A protein surface made of exposed strands and loops sets a binder two chemical tasks at once. Its nonpolar side chains offer patches to cover, while its backbone amides and charged groups need new partners wherever water is displaced. The site considered here, on a DP-EP family protein from Shewanella, is such a surface. Every structure and effect described is a prediction, and none rests on a binding measurement.

The target sequence is MTNKKLTVDVTVSGTPTNPVFHFNPETVTVTASDSKIYYLLNREQSLGLVLAGVVFPYNDQSPGSIVSDITSFKVKDAGYQLSVKDSNKNEGDIGMCLLLTNSDGEVFKSQDPQVKNRPTS

The starting design, an 86-residue minibinder, is VNWPDAEAAIDALLADLNELSRRKRTATVRDEETGEEFTITNARQLLERGPGFVVVAQVLPDGRPAFRVYRPDDPDRPALTVTFPR

The predicted pose of the binder on its target:
């Protein structure tokens, strides 16, 4: 009943200055403790971008406690894979966005990939 | 000084940094822990220096735009300040 490994396929469309990001699935529900989420960027639909990291956009003056459930991230496969560790200790929705970069050193932020922490008792 | 939401502040910072790359200009980064200042020419160079978890947009007294970048585990002290030319 636990899902310790979760996979999200990432593609990029639009233009080099206005990329549009697509996640499949669009929502990830995490139920197992210490889960890993793998973001897999499609080499043929990347618009010349690679995955570079994550950022946490908070909507108040201090970070929320739920972001502490994201304990690490790692970029692999020359930026075509990003793994994110999620402890899933706190119920809630994680405010997180992916960061992608091109060969010119420009950086683009995705929309929130919709990670929902739903720990089981 | 307006206090935009964090997502809007991050979007504005990245847009301004990407414009440096396109126009071959620089921005100044101050490491708030050490007081060191250095220049960057693109957004990736900022990512190499530290986490950009919370960003606050501001206008300095001399009218220049600036952004403060905070670590998530130390929200009371800015980690970096990025300043753009007028």

At the outset, the binder's first helix runs from target Pro57 and Tyr58 to target Val107, forming salt bridges with target Lys109 and Glu106. Its second helix meets the loop around target Gly105, and its third strand rests against target Phe56 and Tyr58. Each step mutates the parent sequence, meaning the best binder so far, and is judged against it.

Step 1 changes aspartate 5 to glutamine, glutamate 7 to threonine and alanine 43 to lysine. The result is a large predicted loss. No reliable bound arrangement emerges, so only the old contacts offer clues. Threonine cannot reproduce the salt bridge from binder Glu7 to target Lys109, and lysine may be too bulky where binder Ala43 sits against target Val107.

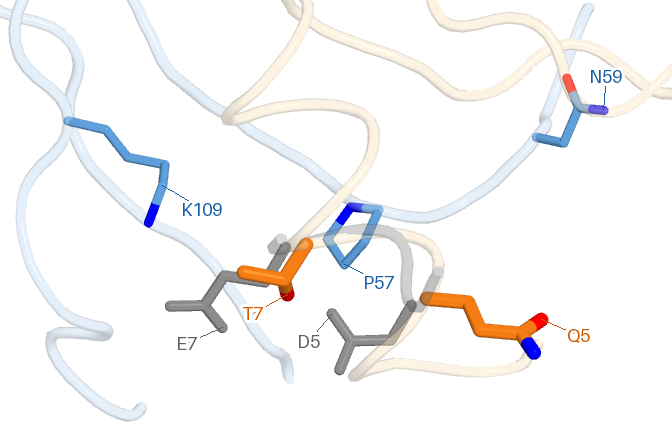
Glutamate 7 to threonine and aspartate 5 to glutamine, with old side chains gray, new ones orange, and target Pro57, Asn59 and Lys109 blue. Here and below, any dashes link polar atoms that lie close in one sampled model; the text follows the consensus of the predictions, so the two can differ.

Step 2, asparagine 18 to alanine with arginine 44 to threonine, is predicted to diminish binding sharply. In the parent sequence, Asn18 hydrogen bonds to the backbone of target Val107, and Arg44 to that of target Asn102 and Gly105. These bonds disappear and the binder moves, suggesting that polar contacts with the target backbone help hold it in register.

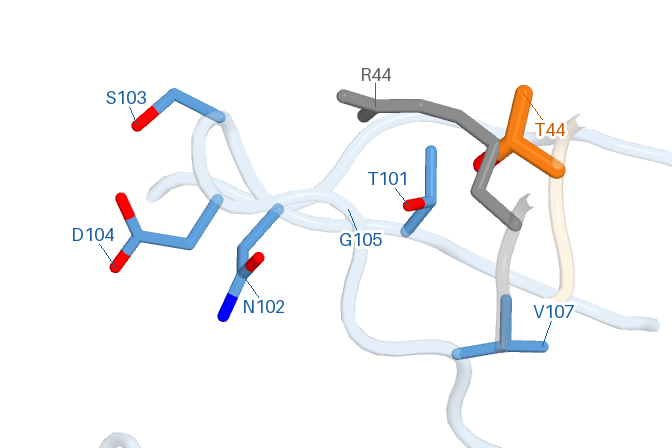
Arginine 44 to threonine beside target Thr101, Asn102 and Gly105.

In step 3, valine 54 to leucine and proline 75 to leucine bring a predicted gain. Binder position 54 keeps its contact with target Tyr58, while Leu75 settles against target Pro63, which the proline only grazes. Fuller coverage of that nonpolar ring is a plausible cause, although the two mutations are not tested separately. Both enter the parent sequence.

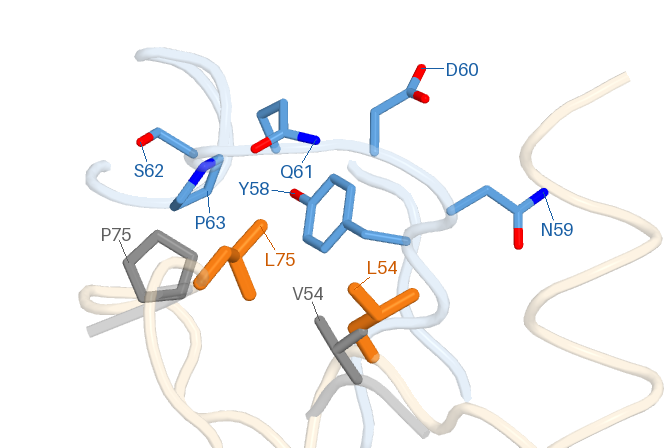
Valine 54 to leucine and proline 75 to leucine along the target loop from Tyr58 to Pro63.

Step 4 combines asparagine 2 to glutamine, aspartate 5 to glutamate and arginine 22 to glutamine. Predicted affinity falls. The new residues at 2 and 5 merely brush target Asn59, and neutral Gln22 gives up the salt bridge to target Glu106. A charge pair seems to be surrendered for little in return.

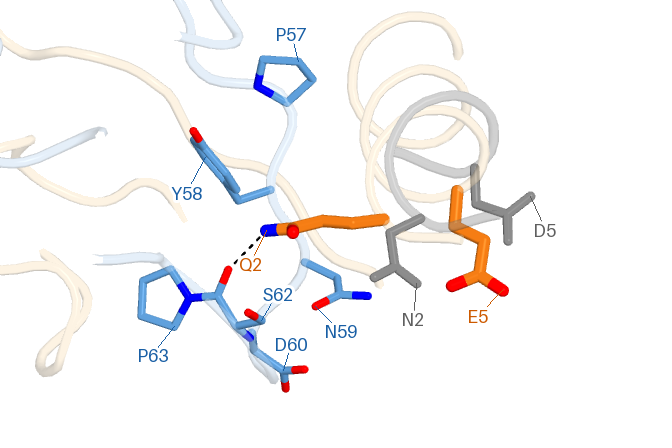
Asparagine 2 to glutamine and aspartate 5 to glutamate near target Tyr58, Asn59 and Asp60.

Step 5 changes alanine 6 to methionine, proline 51 to methionine and phenylalanine 53 to tryptophan, a set disfavored by the calculation. Binder Ala6 fits against target Pro57, Tyr58 and Asn59, with a backbone hydrogen bond to the last, whereas Met6 makes only glancing contact. Trp53 likewise loosens the packing on target Phe56, and Met51 adds little. The larger side chains apparently hold the surfaces apart.

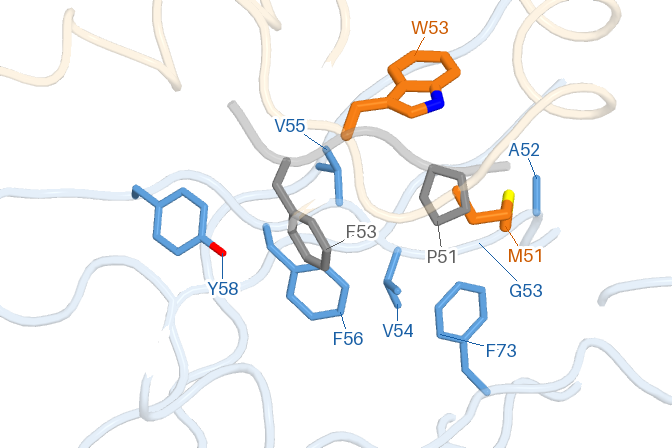
Phenylalanine 53 to tryptophan and proline 51 to methionine opposite target Val54, Val55, Phe56 and Phe73.

Step 6 pairs glutamate 7 to aspartate with leucine 54 to histidine, and predicted affinity falls steeply. Binder Asp7 retains the salt bridge to target Lys109 but no longer lies against target Pro57. His54 leaves target Tyr58 for target Phe56, Pro63 and Val67, where burying a polar ring among nonpolar groups may be costly.

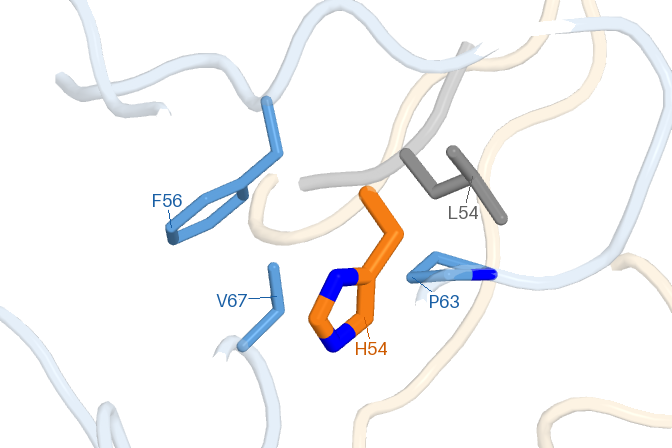
Leucine 54 to histidine among target Phe56, Pro63 and Val67, with the old binder superimposed on the new pose.

Step 7 changes isoleucine 10 to threonine, valine 69 to leucine and aspartate 73 to arginine. Together they are predicted to boost binding. The smaller Thr10 stays against target Val55 and Pro57 but releases target Lys109. Arg73 reaches target Thr71, and Leu69 makes no lasting contact with the target.

The binder also shifts. Its Glu7 trades the salt bridge with target Lys109 for a main-chain hydrogen bond with target Pro57, and backbone hydrogen bonds appear from binder Asp5 to target Asn59 and from binder Pro51 to target Val54. This closer backbone pairing may explain the gain, though no single mutation can be credited. All three are carried into the parent sequence.

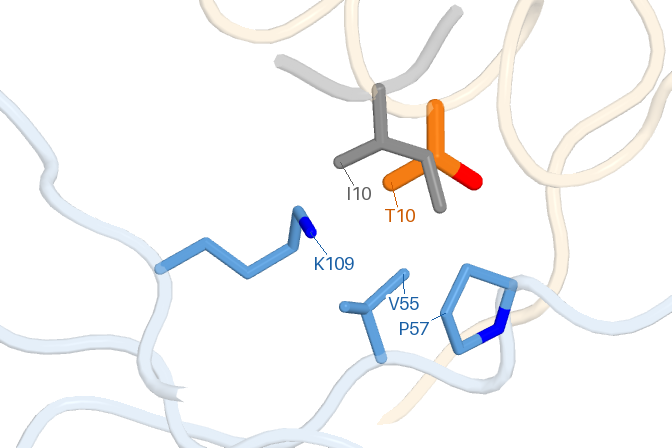
Isoleucine 10 to threonine beside target Val55, Pro57 and Lys109.

Step 8, proline 4 to asparagine with glutamate 19 to arginine, is predicted to be harmful. Asn4 skims the target loop from Asn59 to Gln61, and Arg19 finds no steady partner. Some packing is added elsewhere, but binder Asp5 and Ala6 lose their backbone hydrogen bonds to target Asn59. Proline restricts backbone rotation and may hold its neighbors in position for those bonds.

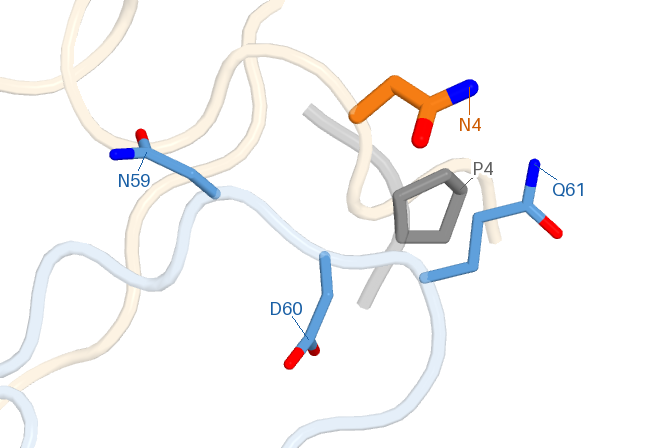
Proline 4 to asparagine near target Asn59, Asp60 and Gln61.

In step 9, leucine 47 to phenylalanine and valine 55 to alanine give a large predicted loss. Binder Leu47 spans target Ala52 and Leu99, whereas the aromatic ring keeps only the latter. Ala55 loses a faint contact with target Val55, and the backbone bonds to target Asn59 break. A flat, rigid ring may fit this patch less well than a branched chain.

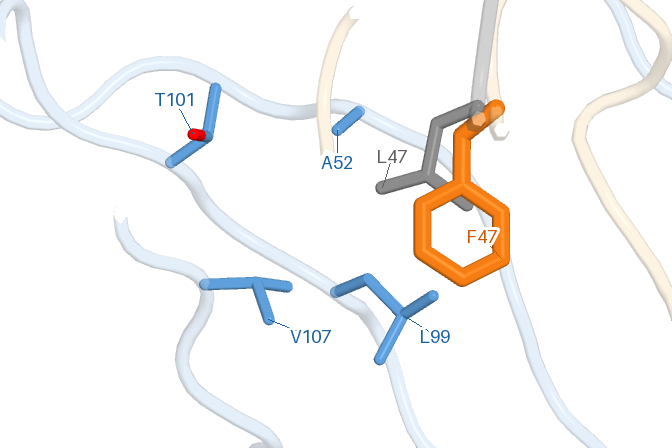
Leucine 47 to phenylalanine among target Ala52, Leu99, Thr101 and Val107.

Step 10 introduces serine 21 to asparagine, alanine 43 to isoleucine and aspartate 76 to glutamate. The calculation strongly disfavors them. Asn21 gains a hydrogen bond to the backbone of target Asp104, and Glu76 stays clear of the target. The binder moves, however, and its residues 43 and 44 both lose their main-chain bonds to target Gly105, as does its Phe53 to target Val54. Like lysine earlier, isoleucine may be too large at 43 to let the backbones meet.

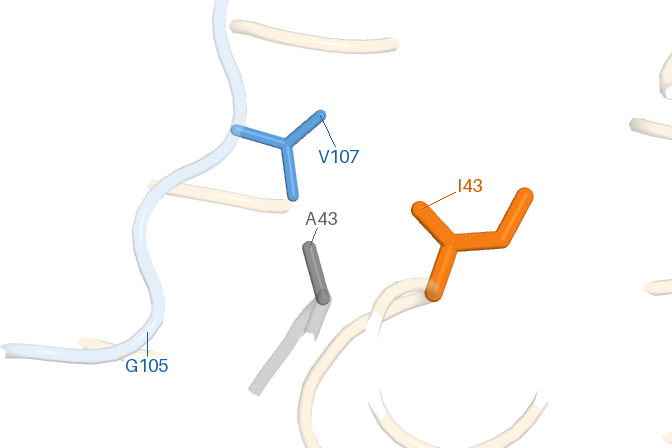
Alanine 43 to isoleucine beside target Gly105 and Val107.

Step 11 changes leucine 47 to glutamate and leucine 75 to methionine, and predicted affinity falls a long way. Met75 extends its contact from target Pro63 to target Val67 and Ser68, but Glu47 abandons target Ala52 and Leu99. The displaced binder also loses hydrogen bonds to target Pro57 and Asn59. The likely difficulty is that a carboxylate is expensive to dehydrate against a nonpolar patch.

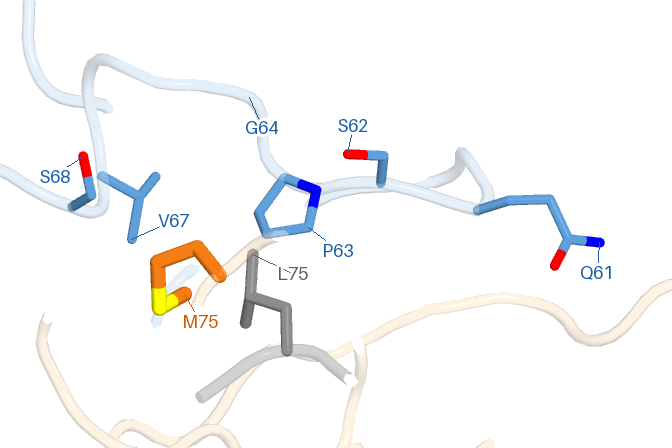
Leucine 75 to methionine near target Pro63, Val67 and Ser68.

Step 12 combines alanine 6 to leucine, arginine 44 to alanine and phenylalanine 53 to glutamine, and is predicted to be very harmful. In the parent sequence, Phe53 pairs its backbone with target Val54 and Phe56 while covering target Val55 and Leu99. Gln53 keeps none of this and only grazes target Phe73. Ala44 forfeits the hydrogen bonds to target Asn102, Ser103 and Gly105, and Leu6 touches target Asn59 without bonding to it. With three regions disturbed and the binder shifted, the cost cannot be apportioned.

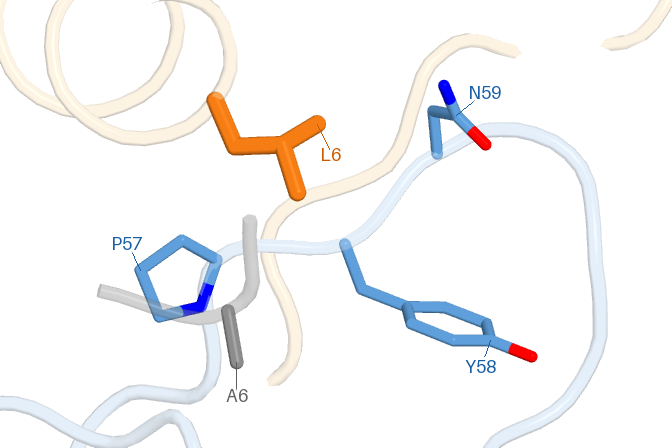
Alanine 6 to leucine against target Pro57, Tyr58 and Asn59, with the old binder overlaid on the new pose.

Step 13 changes asparagine 42 to glutamine, leucine 47 to phenylalanine and arginine 73 to alanine. A large predicted loss follows. Gln42 draws back from target Gly105, and Ala73 cannot reach target Thr71. Phe47 picks up target Val107 but again lets go of target Ala52, adding to the suspicion that leucine is the better shape here.

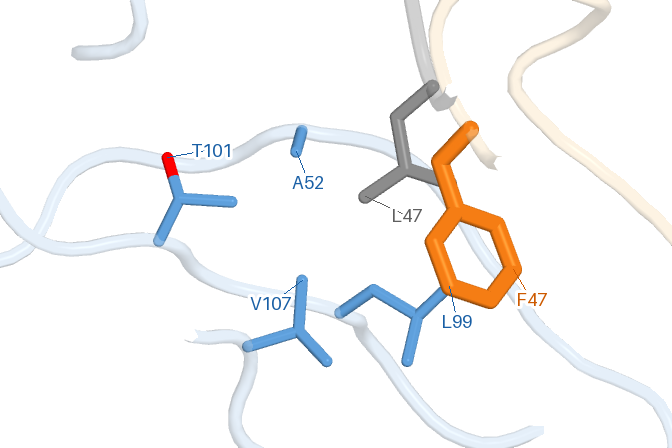
Leucine 47 to phenylalanine facing target Ala52, Leu99 and Val107.

In step 14, leucine 14 to glutamate, asparagine 42 to aspartate and proline 51 to glutamate are predicted to diminish binding greatly. Glu14 and Glu51 hydrogen bond to the backbone of target Lys109 and Val75, respectively. In exchange, the repositioned binder loses the packing of Leu14 on target Val107 and Lys109, the contact of Asn42 with target Gly105, and the backbone bond from Pro51 to target Val54. The new bonds probably fail to repay these losses and the dehydration of added charges.

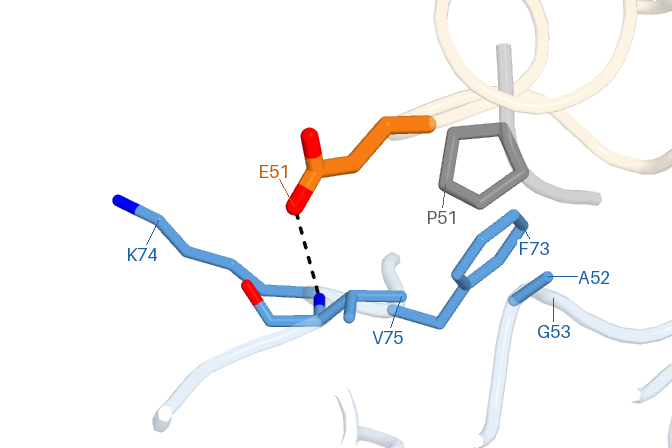
Proline 51 to glutamate near target Phe73, Lys74 and Val75.

Step 15, glutamate 7 to aspartate with aspartate 76 to isoleucine, is heavily disfavored by the calculation. Local contacts do not explain this: Asp7 keeps the backbone bond to target Pro57 and adds a salt bridge to target Lys109, while Ile76 remains off the interface. The loss of the nearby bonds from binder Asp5 and Ala6 to target Asn59 may contribute.

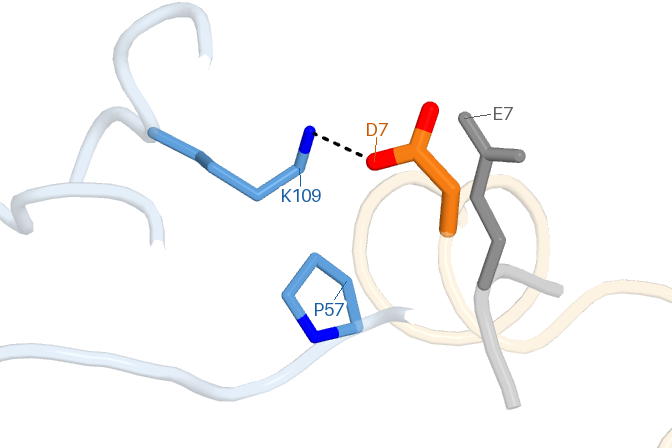
Glutamate 7 to aspartate beside target Pro57 and Lys109.

Step 16 changes aspartate 5 to asparagine, threonine 10 to alanine and arginine 73 to alanine, for a predicted loss. Ala10 exchanges target Val55 for target Lys109, and position 73 again loses target Thr71. The binder slides, gaining contacts between its third strand and target Phe56 and Ile70, but these apparently do not offset the broken hydrogen bonds to target Pro57 and Asn59.

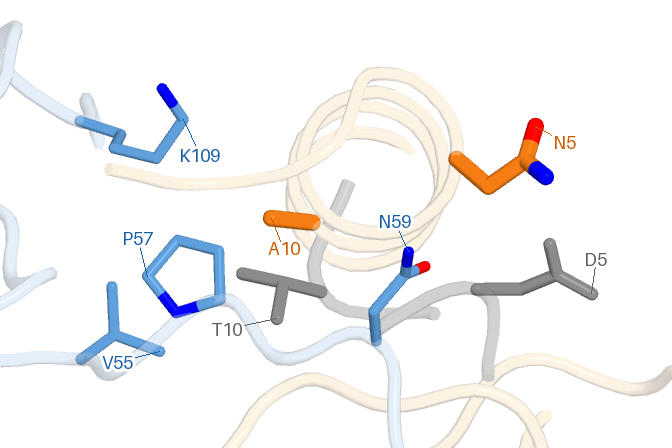
Threonine 10 to alanine and aspartate 5 to asparagine near target Val55, Pro57, Asn59 and Lys109.

Step 17 pairs leucine 14 to arginine with phenylalanine 53 to glutamine. Predicted affinity falls sharply. Arg14 lies against target Val107 and Phe108 and bonds to the backbone of the former, but Gln53 once more leaves the target strand. The binder shifts and loses bonds to target Val54, Pro57 and Asn59. Since glutamine has the same backbone groups as phenylalanine, the ring's packing is probably what positions them for pairing.

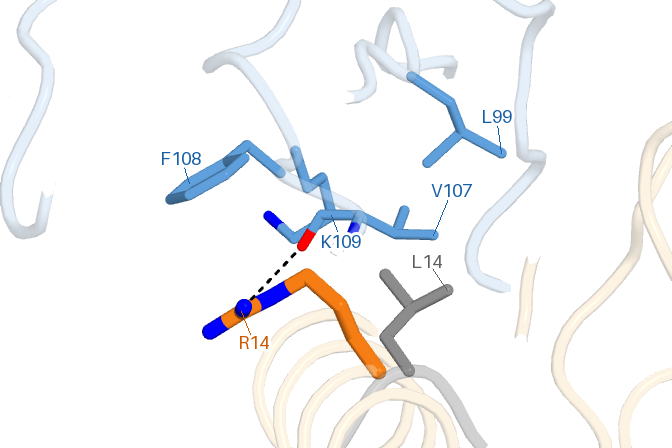
Leucine 14 to arginine among target Leu99, Val107, Phe108 and Lys109.

The best design overall is the parent sequence established in step 7, which shows a large predicted gain over the start. It carries isoleucine 10 to threonine, valine 54 to leucine, valine 69 to leucine, aspartate 73 to arginine and proline 75 to leucine, and its interface is modelled with confidence.

Its sequence is VNWPDAEAATDALLADLNELSRRKRTATVRDEETGEEFTITNARQLLERGPGFLVVAQVLPDGRPAFRLYRPRDLDRPALTVTFPR

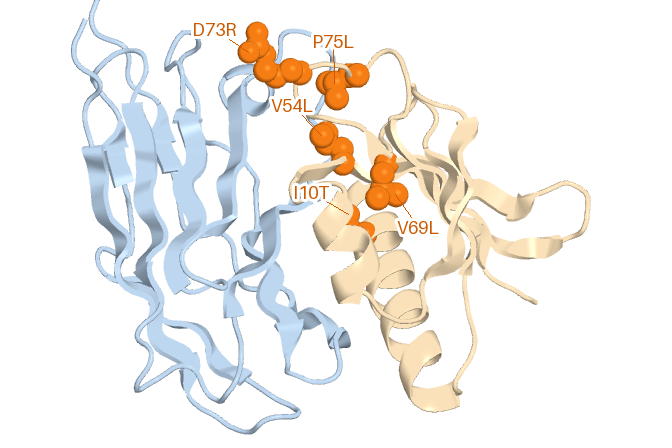
The whole final complex, with the target pale blue, the binder pale orange and the side chains that differ from the start as orange spheres.

The predictions favor a binder that hydrogen bonds to the target in two regions, from Val54 to Asn59 and from Asn102 to Val107, and covers the nonpolar surface between them. Because the mutations come in groups, preferences at single positions are inferences. The first region is held through backbone bonds at binder positions 5, 6, 7, 51 and 53. It appears best served by prolines at 4 and 51, a small alanine at 6, glutamate at 7, a compact threonine at 10 and phenylalanine at 53. The second is served by asparagines at binder positions 18 and 42, alanine at 43 and arginine at 44, flanked by salt bridges from binder Asp11 to target Lys109 and from binder Arg22 to target Glu106.

For nonpolar cover, the favored design uses leucines: position 14 on target Val107, 47 on target Ala52 and Leu99, 54 on target Phe56 and 75 on target Pro63. Binder Pro72 covers target Phe56, Val67 and Phe73, and a long arginine at 73 reaches target Thr71. The calculations disfavor designs with extra bulk at binder positions 6, 43, 47 or 53, or with polar or charged side chains at 14, 47, 53 or 54. They also disfavor trading the backbone bonds around target Pro57 and Asn59 for a new salt bridge or added packing.